The binder covers a mostly helical surface of a DUF2383 domain-containing protein from Methylococcaceae, a patch of tryptophans, leucines and small residues bordered by a few charged side chains. It is a 93-residue minibinder that meets this surface with its first two helices.

Target: MLNINKIEKLLKNEMAAAETYHQALEKFEEEAQGSEISSLQPIYEEHTEAVSELQEKIQQLGGMPPSGSGLWGSWSEALMGGAKLIGKDAMLNALLAGEKSGLDDYQDAAEDPDVPLEVSDLIKSKFMNSQQENIRVLNRLLQS

Starting binder: SDEDRLSWVQGLRELTERDAREIAAAGDAEDERDELVVYVGVILEALDPRLRAIYAEGMIPRVTRILEAVDPGSESGRRLARRILSRLRRALA

Co-folded model of the target and the binder:
Amino acid sequence: MLNINKIEKLLKNEMAAAETYHQALEKFEEEAQGSEISSLQPIYEEHTEAVSELQEKIQQLGGMPPSGSGLWGSWSEALMGGAKLIGKDAMLNALLAGEKSGLDDYQDAAEDPDVPLEVSDLIKSKFMNSQQENIRVLNRLLQS
Amino acid sequence: SDEDRLSWVQGLRELTERDAREIAAAGDAEDERDELVVYVGVILEALDPRLRAIYAEGMIPRVTRILEAVDPGSESGRRLARRILSRLRRALA
Repeated sequence: MLNINKIEKLLKNEMAAAETYHQALEKFEEEAQGSEISSLQPIYEEHTEAVSELQEKIQQLGGMPPSGSGLWGSWSEALMGGAKLIGKDAMLNALLAGEKSGLDDYQDAAEDPDVPLEVSDLIKSKFMNSQQENIRVLNRLLQS
Repeated sequence: SDEDRLSWVQGLRELTERDAREIAAAGDAEDERDELVVYVGVILEALDPRLRAIYAEGMIPRVTRILEAVDPGSESGRRLARRILSRLRRALA
């Protein structure tokens, strides 16, 4: 049996990540944090690309990709509504927590025998490597 | 200001409680349960240590009441409340 629901969860994770990075970039642009912007912009673009790729895989498997998540909008707005009240490091730690959670979900999906091999191979060869690198980038920014 | 930061944290607690109560009662929104646990984790990492403690201390009794109110036969609602409590308690350790 194909586990399309697990792929949909990964898509929701990537949608959430893309929106969170978009809001972080808006914060850093307003605060003139050029170093953070140059480091985070490529990561934001990777997450938007991952959204497109996961949407395509769900469609190829005959599923209907979700257009959003149930909690995404209200939680994104609530957390970012306080963005001016938190510092750079708090924002970076929030992004880091999201990447670690997403990596755990990718690992779970890669080990699931009901996830199609084409998708499992994409996870192992691209998405997990990207998220591991993103974690390294965020840790470097937190050390500055 | 300190008042603005505490007001914001109270807003986060109110949203967390509202969603936890509604999802725990609904019985079949599995994806939203996982999302809420992730967002509680994101909140705990985004807040500095002082605000994190205030958020977590304020949320523990609220989620405990949700756990006590969920039907004892509803495993999914109880599991959600326990996962959130675990994250909150770890944040205070």

Nothing here is measured in the laboratory: structures and binding effects are all computational predictions. Each variant is built on the best design so far, called the reference, and compared with it. Changes are always in the binder, and the starting design is the first reference.

## Variant 1: W8V

Q: W8, in helix 1, lies against target L79, G82, L85 and I86 and hydrogen-bonds to the backbone of A78. Would W8V bind more weakly than the reference, or more strongly?

A: Probably neither; the predictions are roughly equal. Valine reaches only target I86, while binder A46 gains target A90, perhaps offsetting some lost contact. The reference stays.

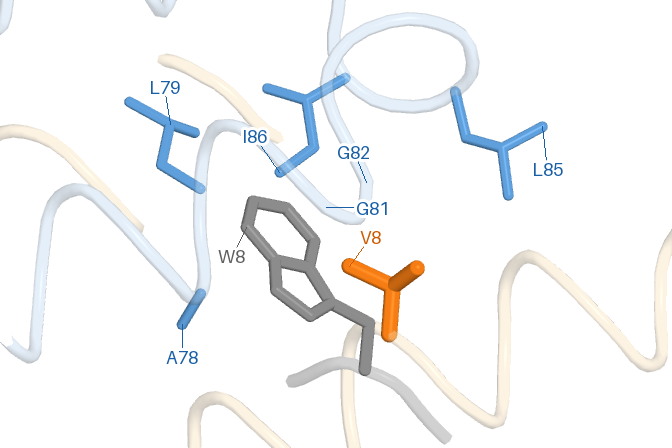
W8V near target L79, L85 and I86, with the old side chain gray, the new one orange and target residues blue. These views use one predicted model apiece and draw its polar contacts as dashes; the text follows the consensus of the predictions, so the two can differ.

## Variant 2: R5W

Q: R5 rests on target L85. Is R5W an upgrade for binding?

A: No, it is a predicted downgrade and is dropped. The variant has no reliable modelled placement, so contacts cannot explain the loss. A rigid ring may fit poorly where a flexible side chain sits.

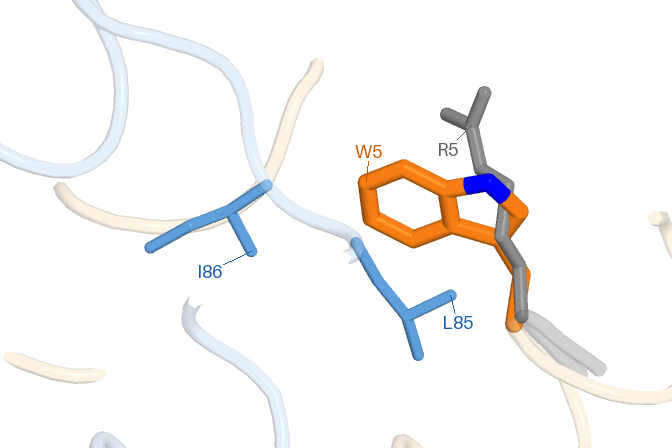
R5W beside target L85 and I86.

## Variant 3: W8Q, L12I, E35Q

Q: W8 covers the target patch around L85, L12 touches target A78, and E35 in helix 2 touches target L71. Are W8Q, L12I and E35Q likely to hurt the interaction?

A: No, it is predicted to stay about the same, and the reference stands. Q8 and Q35 hydrogen-bond to the target backbone at L85 and S69 respectively, while I12 only grazes the surface. The new bonds may compensate for reduced packing.

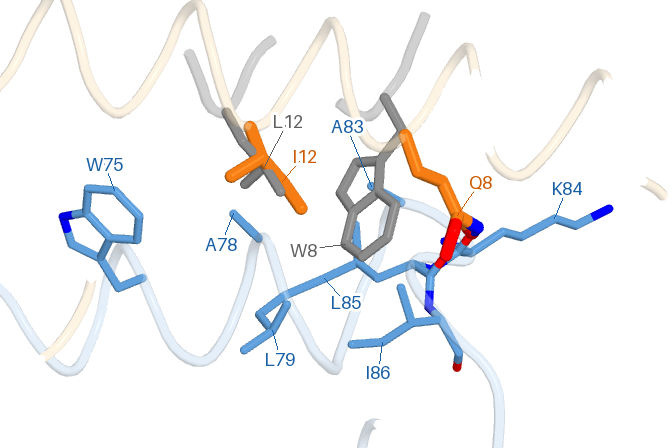
W8Q and L12I near target W75, A78, K84 and L85.

## Variant 4: E35N

Q: E35 leans on target L71. Would E35N alone weaken binding or strengthen it?

A: Neither, by prediction, so it is not kept. The shorter, neutral asparagine just brushes target S69 and L71, suggesting that glutamate contributes little here.

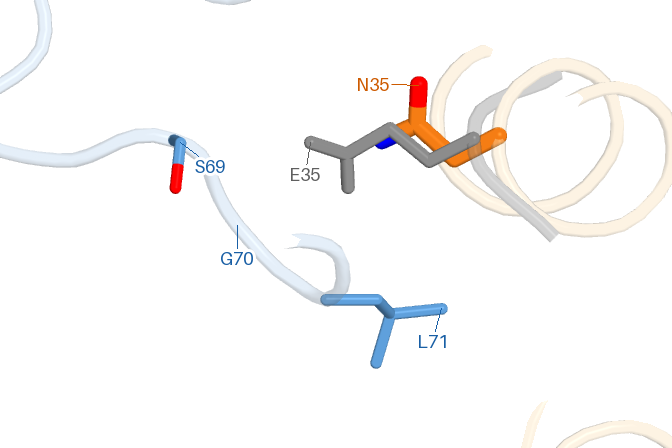
E35N beside target S69, G70 and L71.

## Variant 5: E32W, E35F, L36M

Q: E32 skims target L71, E35 rests on it, and L36 meets target W75. Are E32W, E35F and L36M an upgrade?

A: No, they are a computed downgrade and are set aside. No dependable bound arrangement emerges. Two new aromatic rings may crowd this stretch of helix 2, but no single change can be blamed.

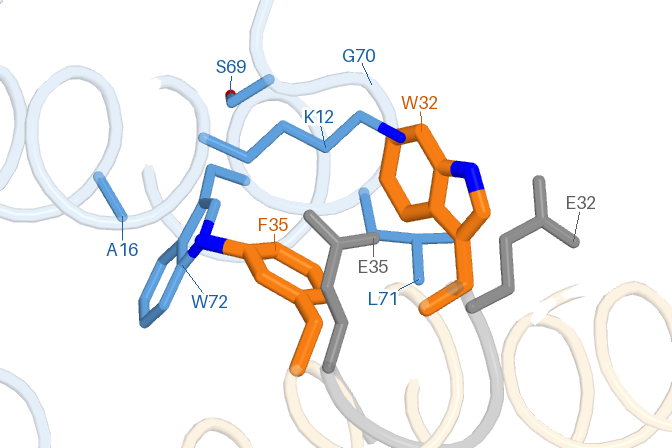
E35F and E32W near target K12, L71 and W72.

## Variant 6: D4H, I43G

Q: D4 touches target L85, and I43 touches target W75. Are D4H and I43G likely to harm the interaction?

A: Yes, harm is predicted, and the binder's position becomes uncertain. Glycine removes a nonpolar side chain and tends to destabilize helices, a plausible cause, though D4H may contribute. Neither is kept.

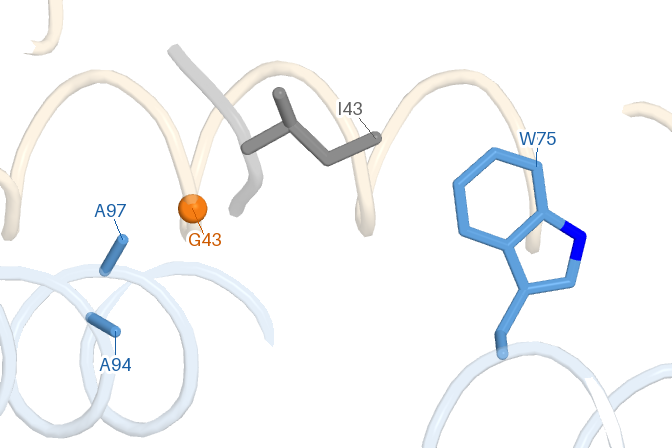
I43G, laid onto the earlier design's pose, near target W75, A94 and A97.

## Variant 7: L36K, E45L

Q: L36 sits against target W75, and E45 against target A97. Would L36K with E45L bind more weakly or more strongly?

A: More weakly, the prediction says, with no trustworthy complex to inspect. Burying lysine's charge beside the tryptophan could be costly, although its effect is not isolated. The reference stays.

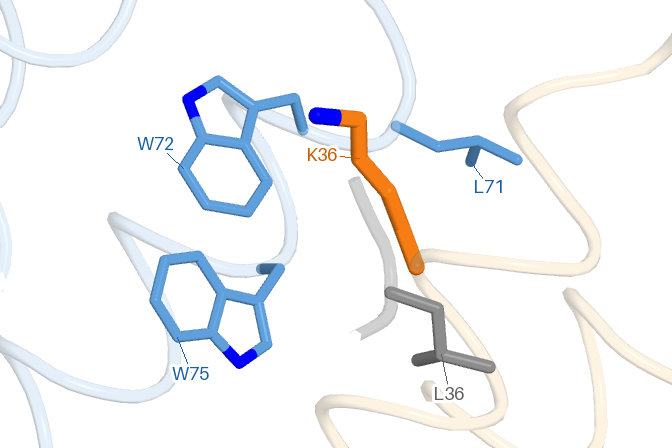
L36K near target L71, W72 and W75.

## Variant 8: L12I, L15V, I43L

Q: L12 contacts target A78, while L15 and I43 contact target W75. Do L12I, L15V and I43L improve on the reference?

A: No, predicted binding falls, and they are dropped. The docking is too uncertain to interpret. Isoleucine and valine branch close to the backbone, which may suit helix 1 less well than leucine does.

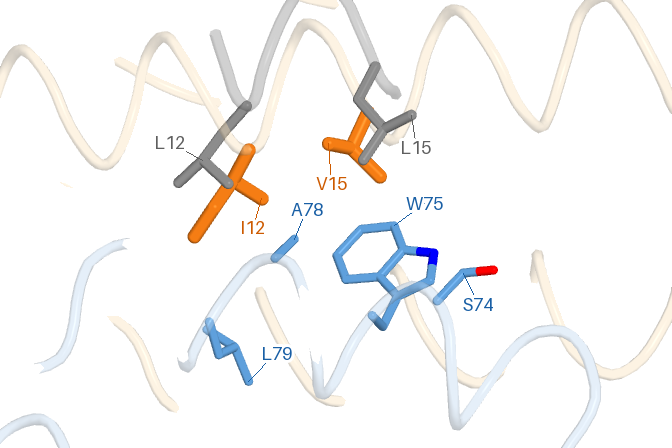
L15V and L12I near target W75, A78 and L79.

## Variant 9: L15R

Q: L15, in helix 1, lies on target W75. Is L15R likely to hurt the interaction?

A: No, it is predicted to help greatly, and this becomes the reference. R15 lies against target A78. Binder I23 gains target W75, V38 gains target W72, and Y39 hydrogen-bonds to the backbone of W75, while binder T16 and I43 lose that tryptophan. The benefit may come from this resettling of the interface, since arginine forms no salt bridge with the target.

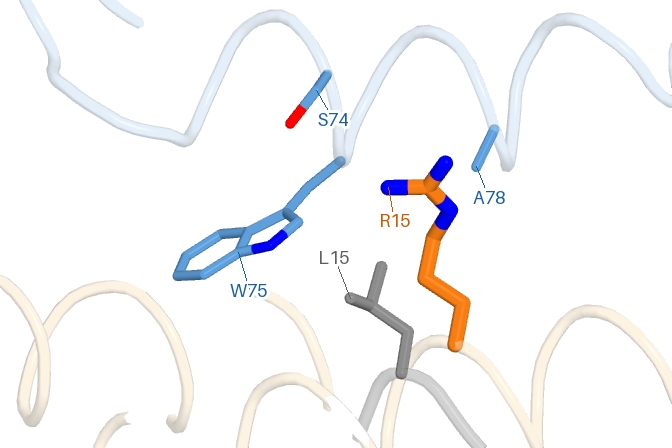
L15R beside target S74, W75 and A78.

## Variant 10: W8F, D19L, I23Y

Q: W8 covers target L79, G82, L85 and I86; D19 hydrogen-bonds to target W75, which I23 also touches. Would W8F, D19L and I23Y weaken binding or strengthen it?

A: Weaken it greatly, by prediction, so they are discarded. F8 keeps the same partners, but L19 touches W75 without a hydrogen bond and Y23 moves to target L71. Disturbed contacts around W75 are a plausible cause.

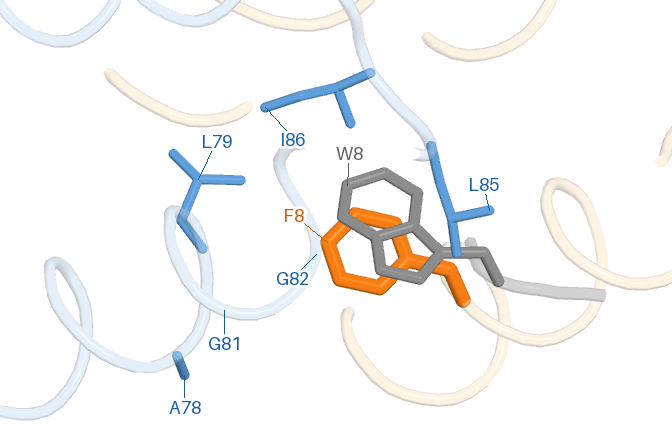
W8F against target L79, G82, L85 and I86.

## Variant 11: W8Y, E35M

Q: W8 sits on that same patch, and E35 now touches target W75. Are W8Y and E35M an upgrade?

A: Yes, a predicted upgrade, and both enter the reference. Y8 retains the packing and adds a hydrogen bond to the backbone of target L79. M35 lies against target K12 and W72, where its flexible nonpolar chain may suit the lysine's carbon stem and the aromatic ring. Either change could carry the gain.

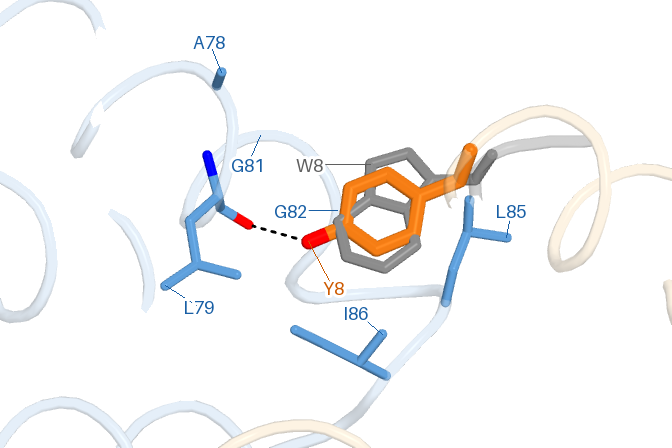
W8Y against target L79, G82, L85 and I86.

## Variant 12: R15L, I23L, Y39F

Q: R15 touches target A78, and I23 touches target W75. Y39 contacts target W72 and W75, hydrogen-bonding to the latter's backbone. Are R15L, I23L and Y39F likely to hurt?

A: No, they are expected to help, and all three join the reference. L15 and L23 meet W75, while F39 loses the hydrogen bond but adds target L79 to both tryptophans. Better nonpolar packing may explain the shared gain. Leucine's return shows that this combination does not need arginine at position 15 to outrank the previous reference.

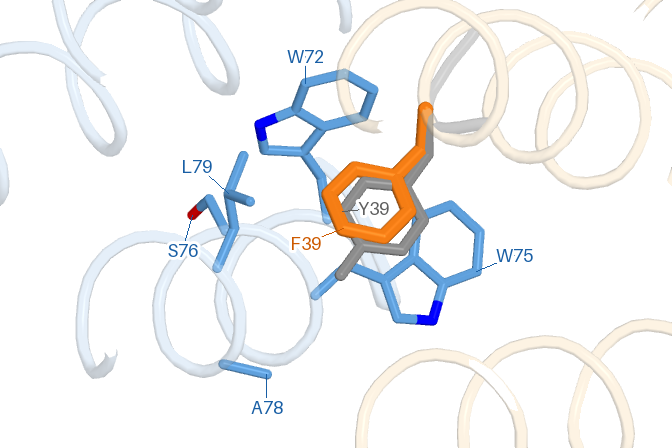
Y39F among target W72, W75 and L79.

## Variant 13: F39I

Q: F39, in helix 2, nestles among target W72, W75 and L79. Would F39I bind more weakly or more strongly?

A: Far more weakly, as computed, so F39 stays. Isoleucine keeps both tryptophans but trades L79 for target L71, and binder Y8, L12 and L23 each lose a contact. The flat ring probably seats the helices in a way that a smaller, branched side chain cannot.

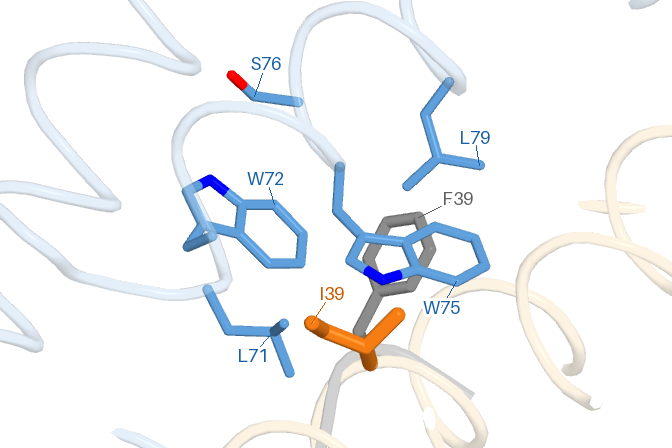
F39I among target L71, W72, W75 and L79.

## Variant 14: R5M, L12M, A46T

Q: R5 touches target L85, L12 target A78 and L79, and A46 target A90 and A94. Are R5M, L12M and A46T an upgrade?

A: No, they are a large predicted downgrade and are dropped. M5 shifts to target I86, M12 meets target W75 and A78, and T46 keeps only A90. Binder Y8 loses L79 and L85, suggesting that the changes together unsettle helix 1.

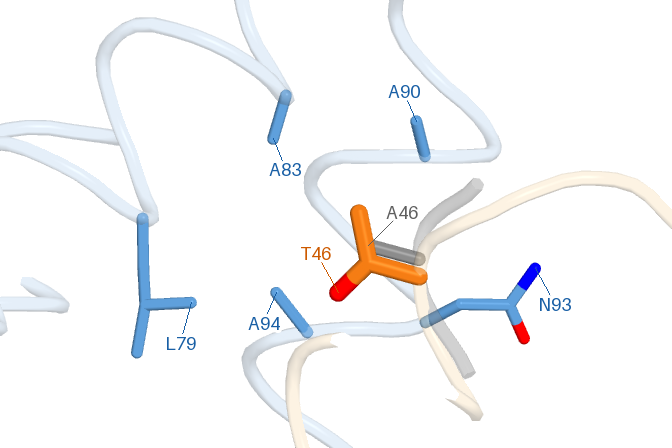
A46T near target A90, N93 and A94.

## Variant 15: L23M, M35L, V42Y

Q: L23 meets target W75, M35 spans target K9, K12 and W72, and V42 rests on target A94. Are L23M, M35L and V42Y likely to hurt?

A: Yes, badly, according to the prediction. M23 keeps W75, L35 loses both lysines, and Y42 reaches target T20, W72, L79, A94 and G98. Despite its extra contacts, tyrosine may be too bulky here, though the loss at position 35 could also matter. The reference stands.

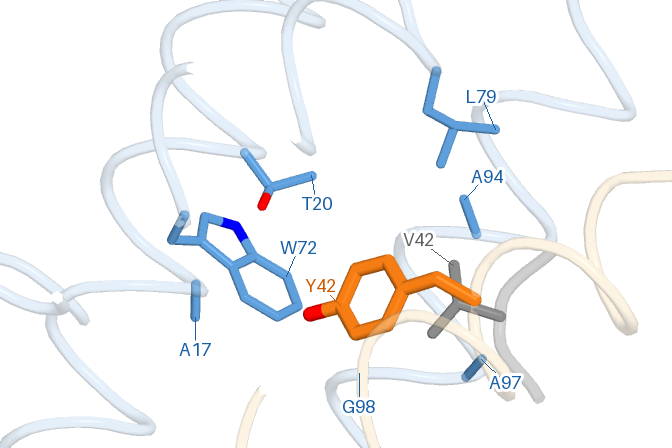
V42Y among target T20, W72, L79, A94 and G98.

## Variant 16: D19A, F39W, A46M

Q: D19 hydrogen-bonds to target W75, F39 contacts target W72, W75 and L79, and A46 faces target A90 and A94. Would D19A, F39W and A46M weaken binding or strengthen it?

A: Weaker binding is predicted, and none is kept. A19 still touches W75, W39 keeps the same partners, and M46 adds target L79 and I86. The lost hydrogen bond or the added bulk may outweigh the new packing.

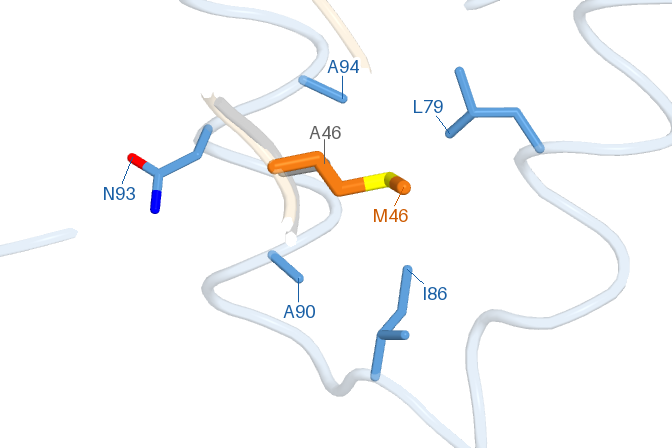
A46M near target L79, I86, A90 and A94.

## Variant 17: M35D

Q: M35 lies across target K9, K12 and W72. Is M35D an upgrade?

A: No, it is a steep computed downgrade, so M35 stays. D35 forms a salt bridge with K9 and touches target W72 and W75, but binder L23, D31 and D34 each lose packing. A further acid beside D31 and D34, pressed against aromatic rings, may cost more than the salt bridge returns.

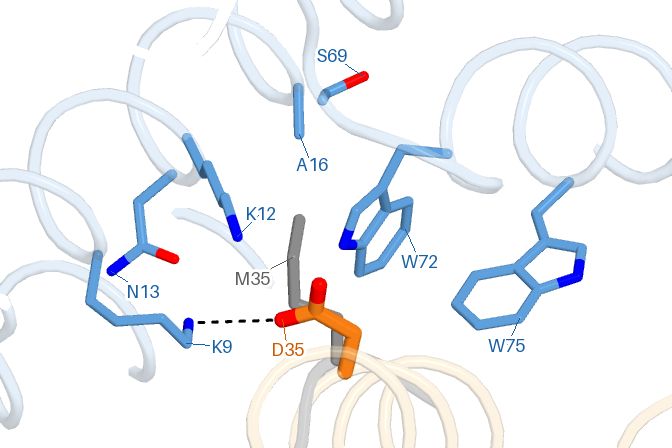
M35D near target K9, K12, W72 and W75.

## What the predictions favor

The best design is variant 12, predicted to bind far better than the start. It carries W8Y, I23L, E35M and Y39F, with position 15 back at leucine, and its interface is modelled with confidence.

Final binder: SDEDRLSYVQGLRELTERDARELAAAGDAEDERDMLVVFVGVILEALDPRLRAIYAEGMIPRVTRILEAVDPGSESGRRLARRILSRLRRALA

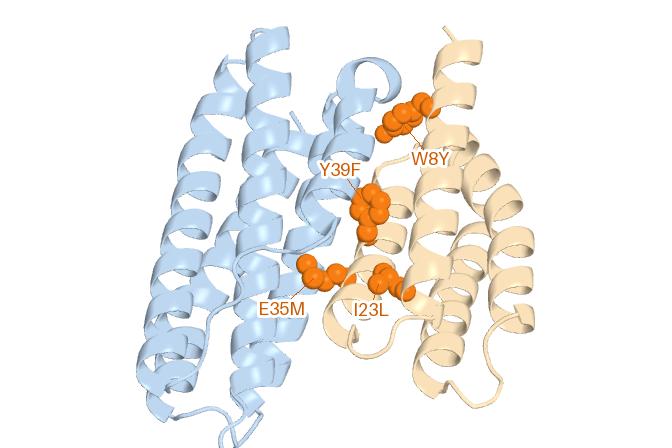
The final complex, with the target pale blue, the binder pale orange and side chains that differ from the start as orange spheres.

The predictions favor a binder that surrounds target W72, W75 and L79 with nonpolar side chains. Phenylalanine at binder position 39 does much better than isoleucine, and leucines at 15, 23 and 36 gather around W75. Binder D19 adds a hydrogen bond to that tryptophan; both variants that remove it fare worse, though each has other changes.

Toward one end of the interface, methionine suits binder position 35, spanning target W72, K9 and K12 while binder D31 and D34 supply the salt bridges. Toward the other, binder position 8 is fairly tolerant, and the best design uses tyrosine to combine packing around target L85 with a backbone hydrogen bond.

The predictions argue against aspartate at binder position 35 and tryptophan at 5. More tentatively, because the evidence comes from combined changes, they disfavor lysine at 36, glycine at 43, and larger residues at 42 and 46, where valine and alanine sit against the target's alanines.